# A helical minibinder against a GYD domain-containing protein

The site on this GYD domain-containing protein from a Chloroflexota bacterium posed a mixed chemical problem. Exposed aromatic and aliphatic side chains lay among aspartates and a glutamine, so a binder had to cover greasy surface without stranding polar groups. All structures and binding outcomes here were computed, not measured.

Target sequence: MVRHRLHFVVALGRYNEGVQWVREMNEACRKAGCVEGRLWAIGFGNTNECVLEYEYPDIATMDSDVTKFQSTAETMAIFRRGTQVRAPEHWPWDELLVEAPLLA

Starting binder, 93 residues: MTIEELADRLRLSPKARKVFIIMAKFAIRQIGIMYSLGASRRDRREQVRRYASDIESFLNRVSTSAAARRRIKRVIAPVRRKLRAAMFTPFSQ

Predicted complex (target, then binder):
Amino acid sequence: MVRHRLHFVVALGRYNEGVQWVREMNEACRKAGCVEGRLWAIGFGNTNECVLEYEYPDIATMDSDVTKFQSTAETMAIFRRGTQVRAPEHWPWDELLVEAPLLA
Amino acid sequence: MTIEELADRLRLSPKARKVFIIMAKFAIRQIGIMYSLGASRRDRREQVRRYASDIESFLNRVSTSAAARRRIKRVIAPVRRKLRAAMFTPFSQ
């Protein structure tokens, strides 16, 4: 099992626009045959911090899905629009979690 | 030198080799996307640091001998250089 997490911050006062952006990304993912993400919002901590999490059975499936997302004009166009809703001083960062001990 | 050639120098198991190649190519694409989307040089440099650290950590987890750690040290520098090159290259499909 593999999880890809995108950490980002929605610009102050734009939280609902950030949620809508994720909904649009998930709709585009569905149309392209890509995995949809689950949005997590911070309960305690910095305002408007979010995590968008994708889950895959293995790393090859993740690679195929991400490659499809990045090669599809519609999904990339929606991803690009995220720069209009995210806080510009907090560029997104991601992490890849691999279920241990799958690589041993 | 390609990512695949670097992977061969690491002498990884077939499964670990596949993961390394996917991680490295994913990281290069992500840095190129950051550049194409207007991310600052500082943000791109920090992401290079994060990815290089994560790749090295993965390699150290799957390869524990002293010889393997020496191979990792030799390979991570070329990987970092490829990530740094991606900081200045627009993403293209």

The binder's second helix ran from target I59 to target W91, with binder F26 against target H4, V66 and D94. Its third helix faced target W91, W93 and D94. Mutations always refer to the binder.

## The loop beside target W91

Trial 1, A39L/S92R, scored far below the starting design. Loop residue A39 had rested on target W91, whereas leucine met target P92, and binder M34 and L37 lost W91 too. Position 92 made no steady contact either way, so the bulkier leucine may have pushed the binder off the indole.

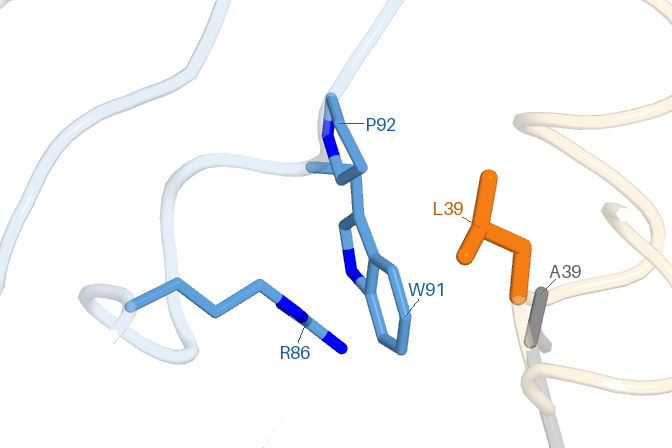
A39L beside target R86, W91 and P92, with the old side chain gray, the new one orange and target residues blue. Here and below, any dashes link polar atoms that lie close in one sampled model; the text counts only contacts that most of the models share.

Trial 2, L37M/A39E/Q47W/Y51F, was also a much poorer predicted binder than the start, with no reliable placement on the target. It altered the leucine covering target F79, R80 and W91, put a charge at 39, enlarged 47 and removed the hydroxyl from Y51, which had hydrogen-bonded to target D94. The blame could not be divided.

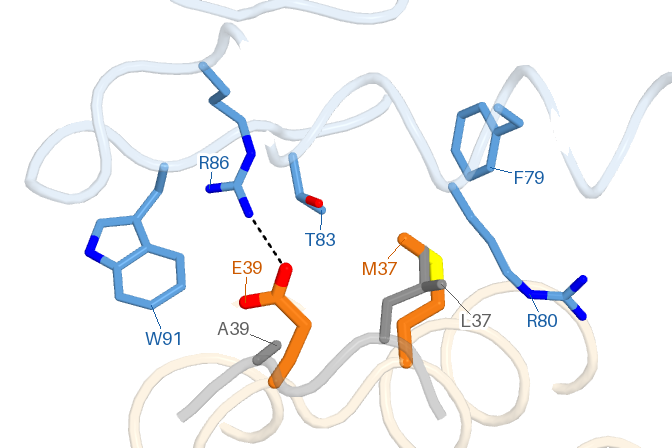
L37M and A39E with target F79, R80, W91 and their neighbours.

## The second helix

Trial 3, K18F/M23F/R29H/L37T, lowered predicted affinity sharply and gave no trustworthy complex. Binder K18 and M23 had only grazed the target, but R29 had formed a salt bridge with target D63 and a hydrogen bond with Q70. Histidine probably lacked the necessary reach and charge, and threonine offered less nonpolar surface than L37.

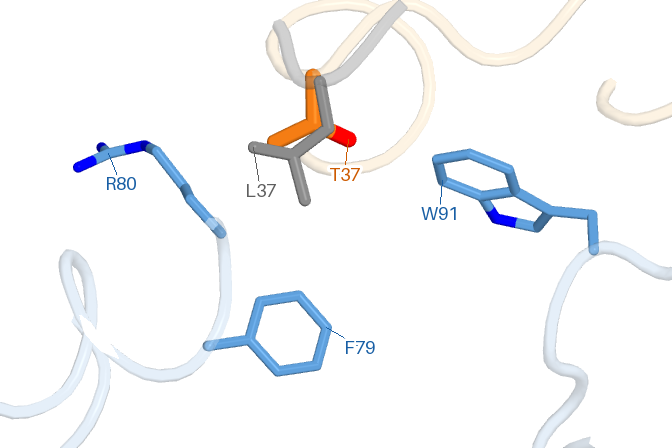
L37T with target F79, R80 and W91.

Trial 4, F26P/F58Y, scored far below the starting design, again without a dependable binding arrangement. Proline removed the central ring and probably disturbed the helix, while tyrosine added a hydroxyl where binder F58 had touched target L103.

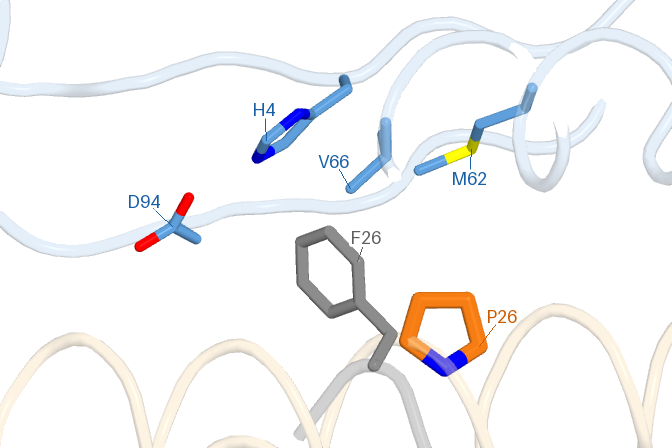
F26P with target H4, M62, V66 and D94.

Trial 5, M34A/S40P, scored above the start and became the running best. Alanine still touched target W91, and neither loop residue at 40 made steady contact. Elsewhere, binder F26 gained target L96, Q30 settled against target D94, and Y51 added a hydrogen bond to that aspartate's backbone. A smaller residue at 34 or a stiffer loop may have allowed closer seating.

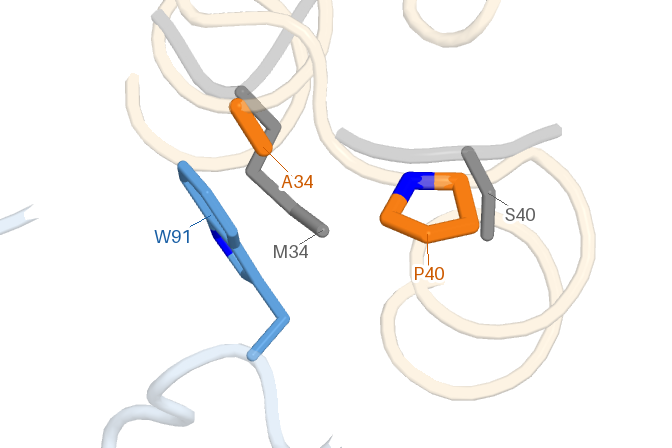
M34A and S40P beside target W91.

Trial 6, I22E/L37K, was a far poorer predicted binder than the running best and could not be placed confidently. Both mutations charged a hydrophobic contact. Glutamate would have faced target I59 and the acidic D63, and lysine target F79 and the basic R80, suggesting repulsion at both ends.

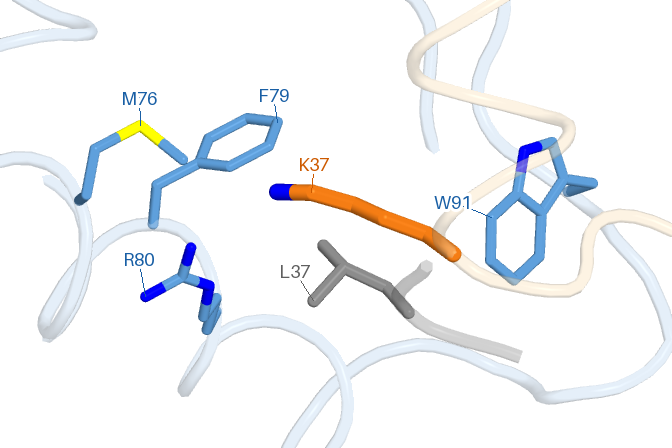
L37K with target M76, F79, R80 and W91.

Trial 7, F26Y/L37F/D43F/F91Y, scored below the running best. Binder Y26 hydrogen-bonded to target H4 and D94 but lost L96, F37 added target M76, F43 added target P92, and Y91 bonded to the target Q70 backbone. Binder R50 traded target W93 for polar contacts with D94, while binder Q30 and A34 lost packing. The new hydrogen bonds may not have repaid the cost of burying polar groups.

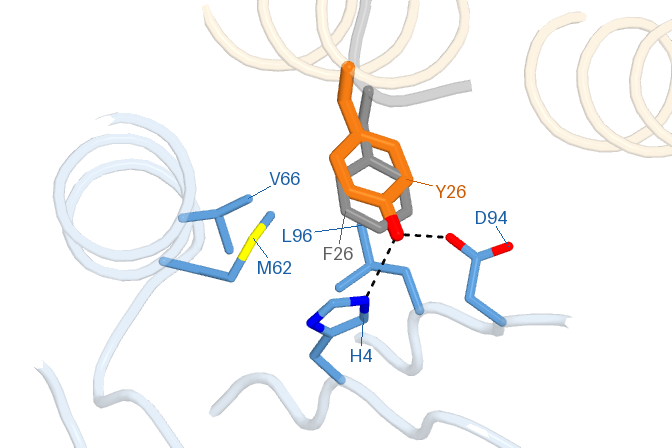
F26Y with target H4, V66, D94, L96 and nearby M62.

With trial 8, V19Q/Q30W/L37M/A39V, predicted affinity fell far below the running best. Binder Q30 had hydrogen-bonded to target Q70 and D94; tryptophan gave up both to lie against H4 and F79. Binder Q19 met target I59 and V39 kept target W91, but M37 and A34 lost that indole, and F26 slipped from target D94 and L96. The lost polar bridge was one plausible cause.

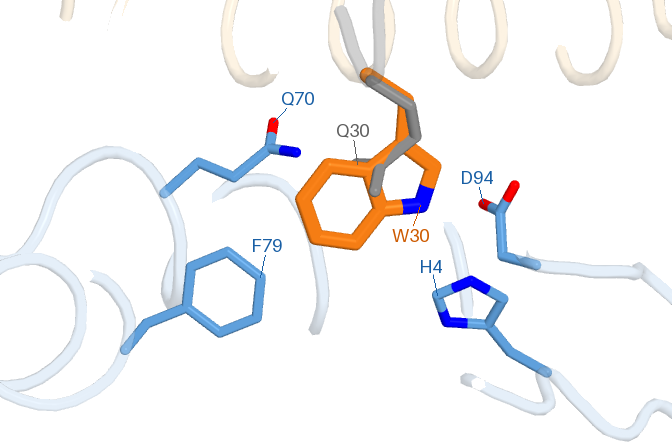
Q30W with target H4, Q70, F79 and D94.

Trial 9, I22H/Q47F, gave a poorer predicted binder. Histidine kept the isoleucine's contacts, added target A60 and hydrogen-bonded to D63, while F47 lay against target W91 and W93. However, binder I33 lost target M76 and A34 lost W91, so the new rings may have shifted the second helix.

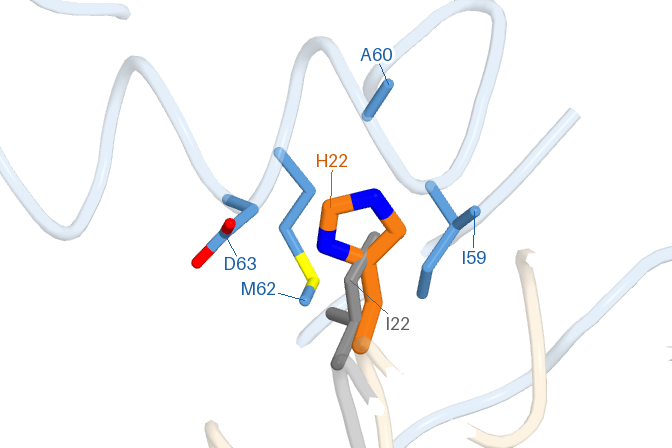
I22H with target I59, A60, M62 and D63.

## Around the target's tryptophans

Trial 10, D43R/R50E, scored below the running best. In the third helix, R43 kept target W91 and bonded to the P92 backbone. E50, however, lost the arginine's contact with target W93, and packing around target D94 and L96 thinned. Arginine can lie flat on an indole, whereas glutamate probably suited neither that ring nor the nearby aspartate.

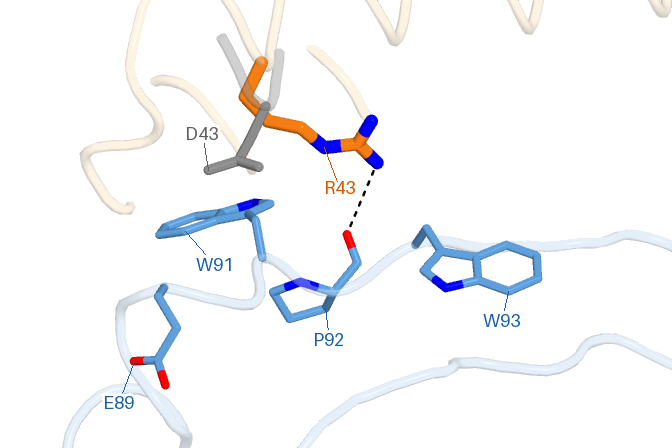
D43R with target E89, W91, P92 and W93.

Predicted affinity was much lower in trial 11, L37W/A39K. Binder W37 reached target T83 but left W91, while K39 touched W91 and bonded to the target P92 backbone. Binder Q30 lost its hydrogen bond to target Q70, and F26 lost target D94 and L96. Added bulk at this end seemed to unseat the centre.

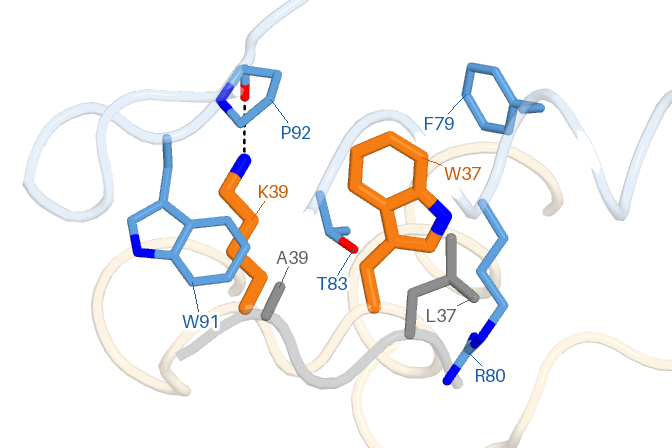
L37W and A39K with target F79, R80, T83, W91 and P92.

Trial 12, K18Q/Q47N, was a better predicted binder and was carried forward. Position 18 remained marginal, near target I59 and A60. Binder Q47 had only brushed target W91 and P92, but the shorter asparagine hydrogen-bonded to the P92 backbone. That bond was the likeliest source of the gain, although neither mutation was tested alone.

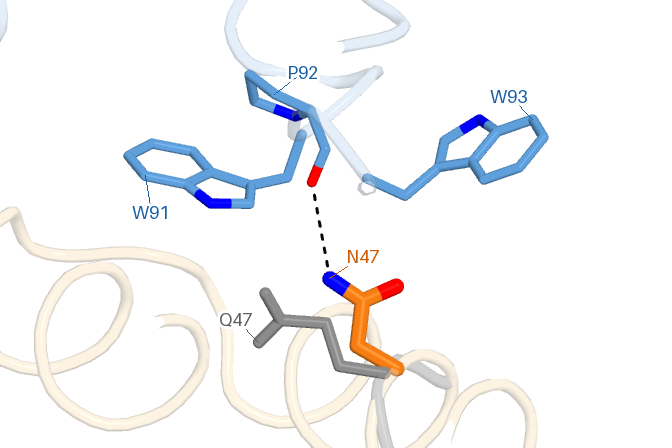
Q47N with target W91, P92 and W93.

## Across the binding face

Trial 13, V19F/D43Y/R50K/Y51F, scored below the new running best. Binder F19 added target V98 and Y43 bonded to the target E89 backbone. In exchange, K50 scarcely reached target W93, F51 could not hydrogen-bond to target D94, and N47 lost its backbone bond. These losses apparently outweighed the peripheral gains.

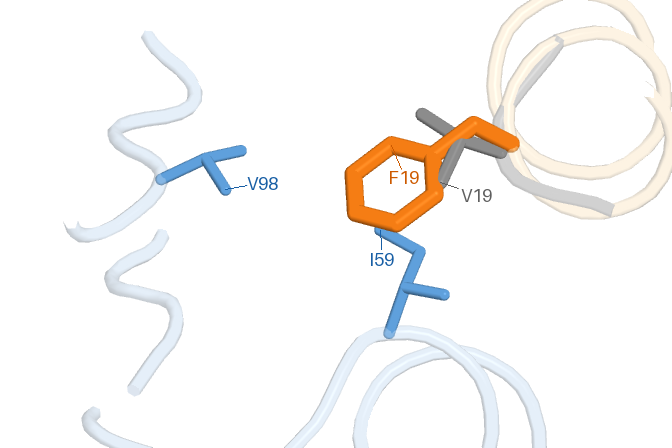
V19F with target I59 and V98.

Trial 14, F26M/A39V, was a much poorer predicted binder. Methionine kept target H4 and found M62 but abandoned V66, D94 and L96, suggesting that a flexible chain could not replace the flat ring. Valine still touched target W91, yet binder L37 lost target F79, and R29 and N47 lost hydrogen bonds.

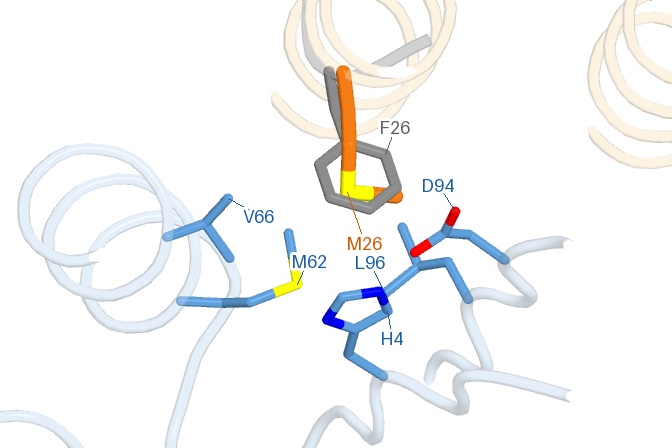
F26M with target H4, M62, V66, D94 and L96.

Trial 15, A7G/Q18E, left predicted affinity essentially unchanged and was not kept. Position 7, in the first helix, had no steady target contact, and glutamate at 18 only skimmed target I59 and A60, as glutamine had.

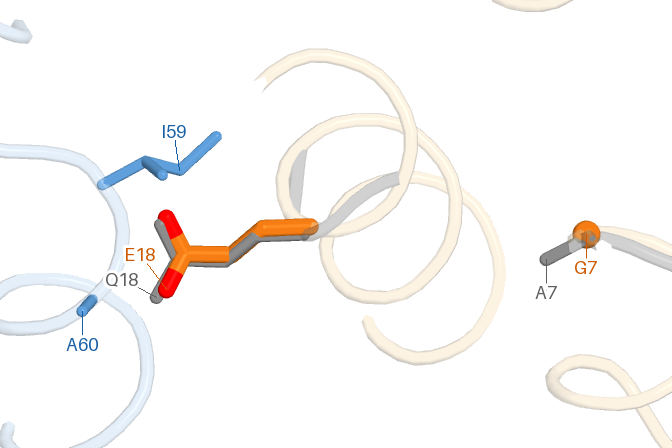
Q18E and A7G, with target I59 and A60.

## Back around target W91 and P92

Trial 16, M23I/A39I/D43S/N47V, scored far below the running best. Position 23 stayed marginal and S43 kept target W91, but V47 could not bond to the target P92 backbone. Binder I39 touched both W91 and P92 while A34 and L37 lost the indole, echoing trial 1.

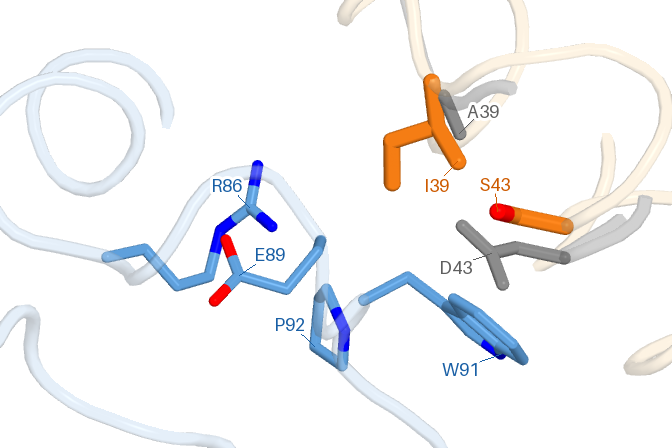
A39I and D43S with target R86, E89, W91 and P92.

Trial 17, A39L/N47A, also lowered predicted affinity greatly. Leucine held target W91, but binder A34 lost it. Alanine at 47 forfeited the bond to target P92, and binder Y51 lost its bond to the target D94 backbone. Crowding at 39 and weaker anchoring could both have contributed.

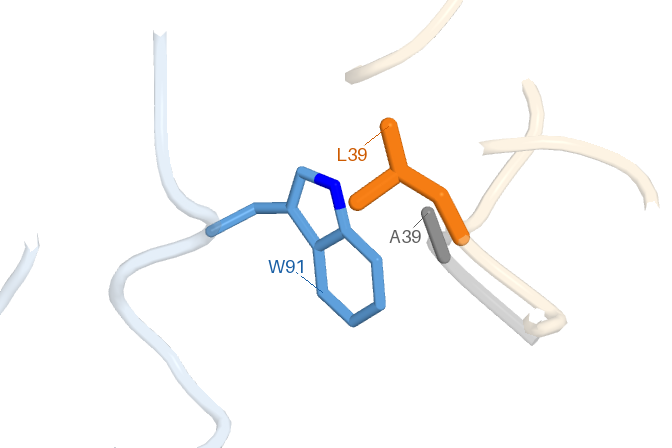
A39L beside target W91.

Trial 18, P40V/Y51L, was a far poorer predicted binder, with no convincing docked structure. Binder P40 had hardly touched the target but may have shaped the loop. Leucine at 51 removed both the ring and the hydrogen bonding that had engaged target D94.

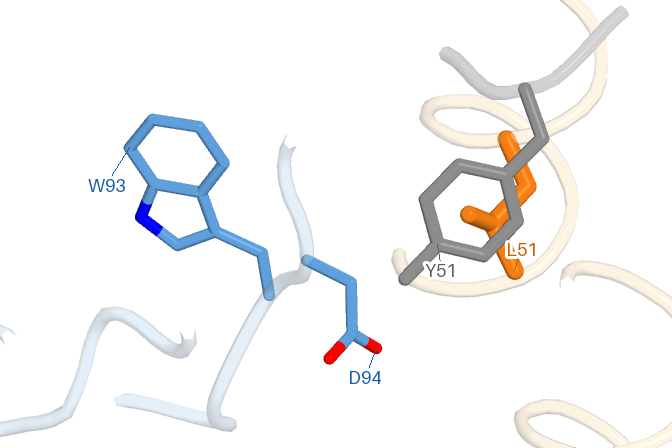
Y51L with target W93 and D94.

Trial 19, M1P/A16Q/L37F/D43A, scored above the running best and replaced it. Positions 1 and 16 made no steady contact. Binder F37 kept target F79, R80 and W91 and added M76, while A43 touched W91 without a charge. Binder S36 gained a backbone hydrogen bond to target R80, P40 reached W91, and binder F91 reached target M76. Fuller hydrophobic coverage probably helped, but L37F had also appeared in the lower-scoring trial 7, so it could not take sole credit.

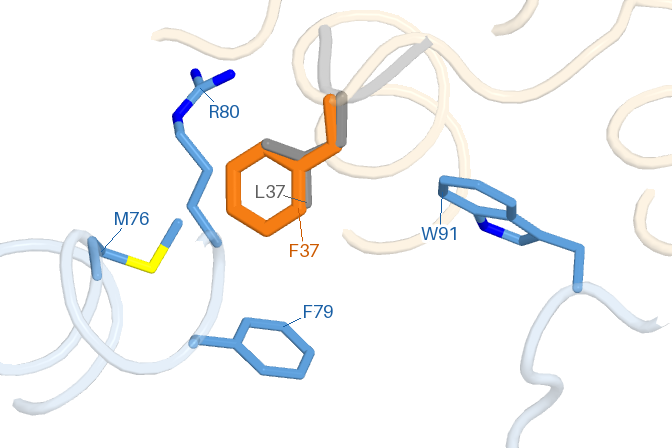
L37F with target M76, F79, R80 and W91.

## What the target asked of a binder

The best design carried M1P/A16Q/K18Q/M34A/L37F/S40P/D43A/Q47N. It scored far above the start, with a confidently predicted interface.

Final binder: PTIEELADRLRLSPKQRQVFIIMAKFAIRQIGIAYSFGAPRRARRENVRRYASDIESFLNRVSTSAAARRRIKRVIAPVRRKLRAAMFTPFSQ

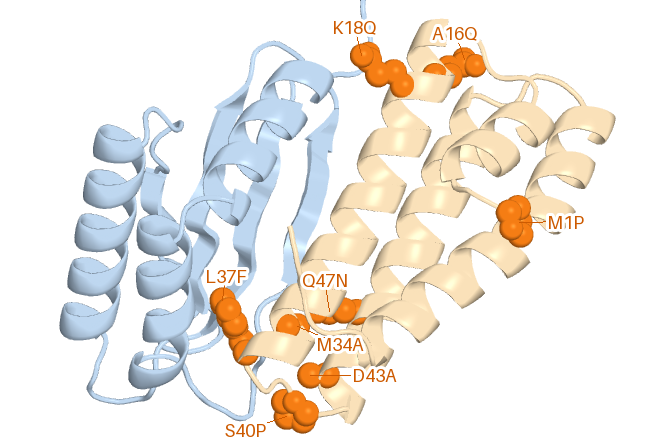
The final complex, with the target pale blue, the binder pale orange and side chains that differ from the start as orange spheres.

The predictions favored a hydrophobic stripe along the binder's second helix: I22 on target I59, F26 among target H4, V66, D94 and L96, I33 on target M76, and leucine or phenylalanine at 37 over target F79, R80 and W91. They also favored specific polar partners: binder R29 for target D63 and Q70, Q30 for target Q70 and D94, N47 for the target P92 backbone, and Y51 for target D94, with R50 lying on target W93.

Around target W91, they favored compact residues, namely binder A34, A39, P40 and A43. Every design that enlarged A39 scored far lower, though always with other mutations present. The predictions likewise argued against charging the hydrophobic stripe, replacing F26, removing the Y51 hydroxyl, or adding bulk that gained edge contacts while loosening the centre.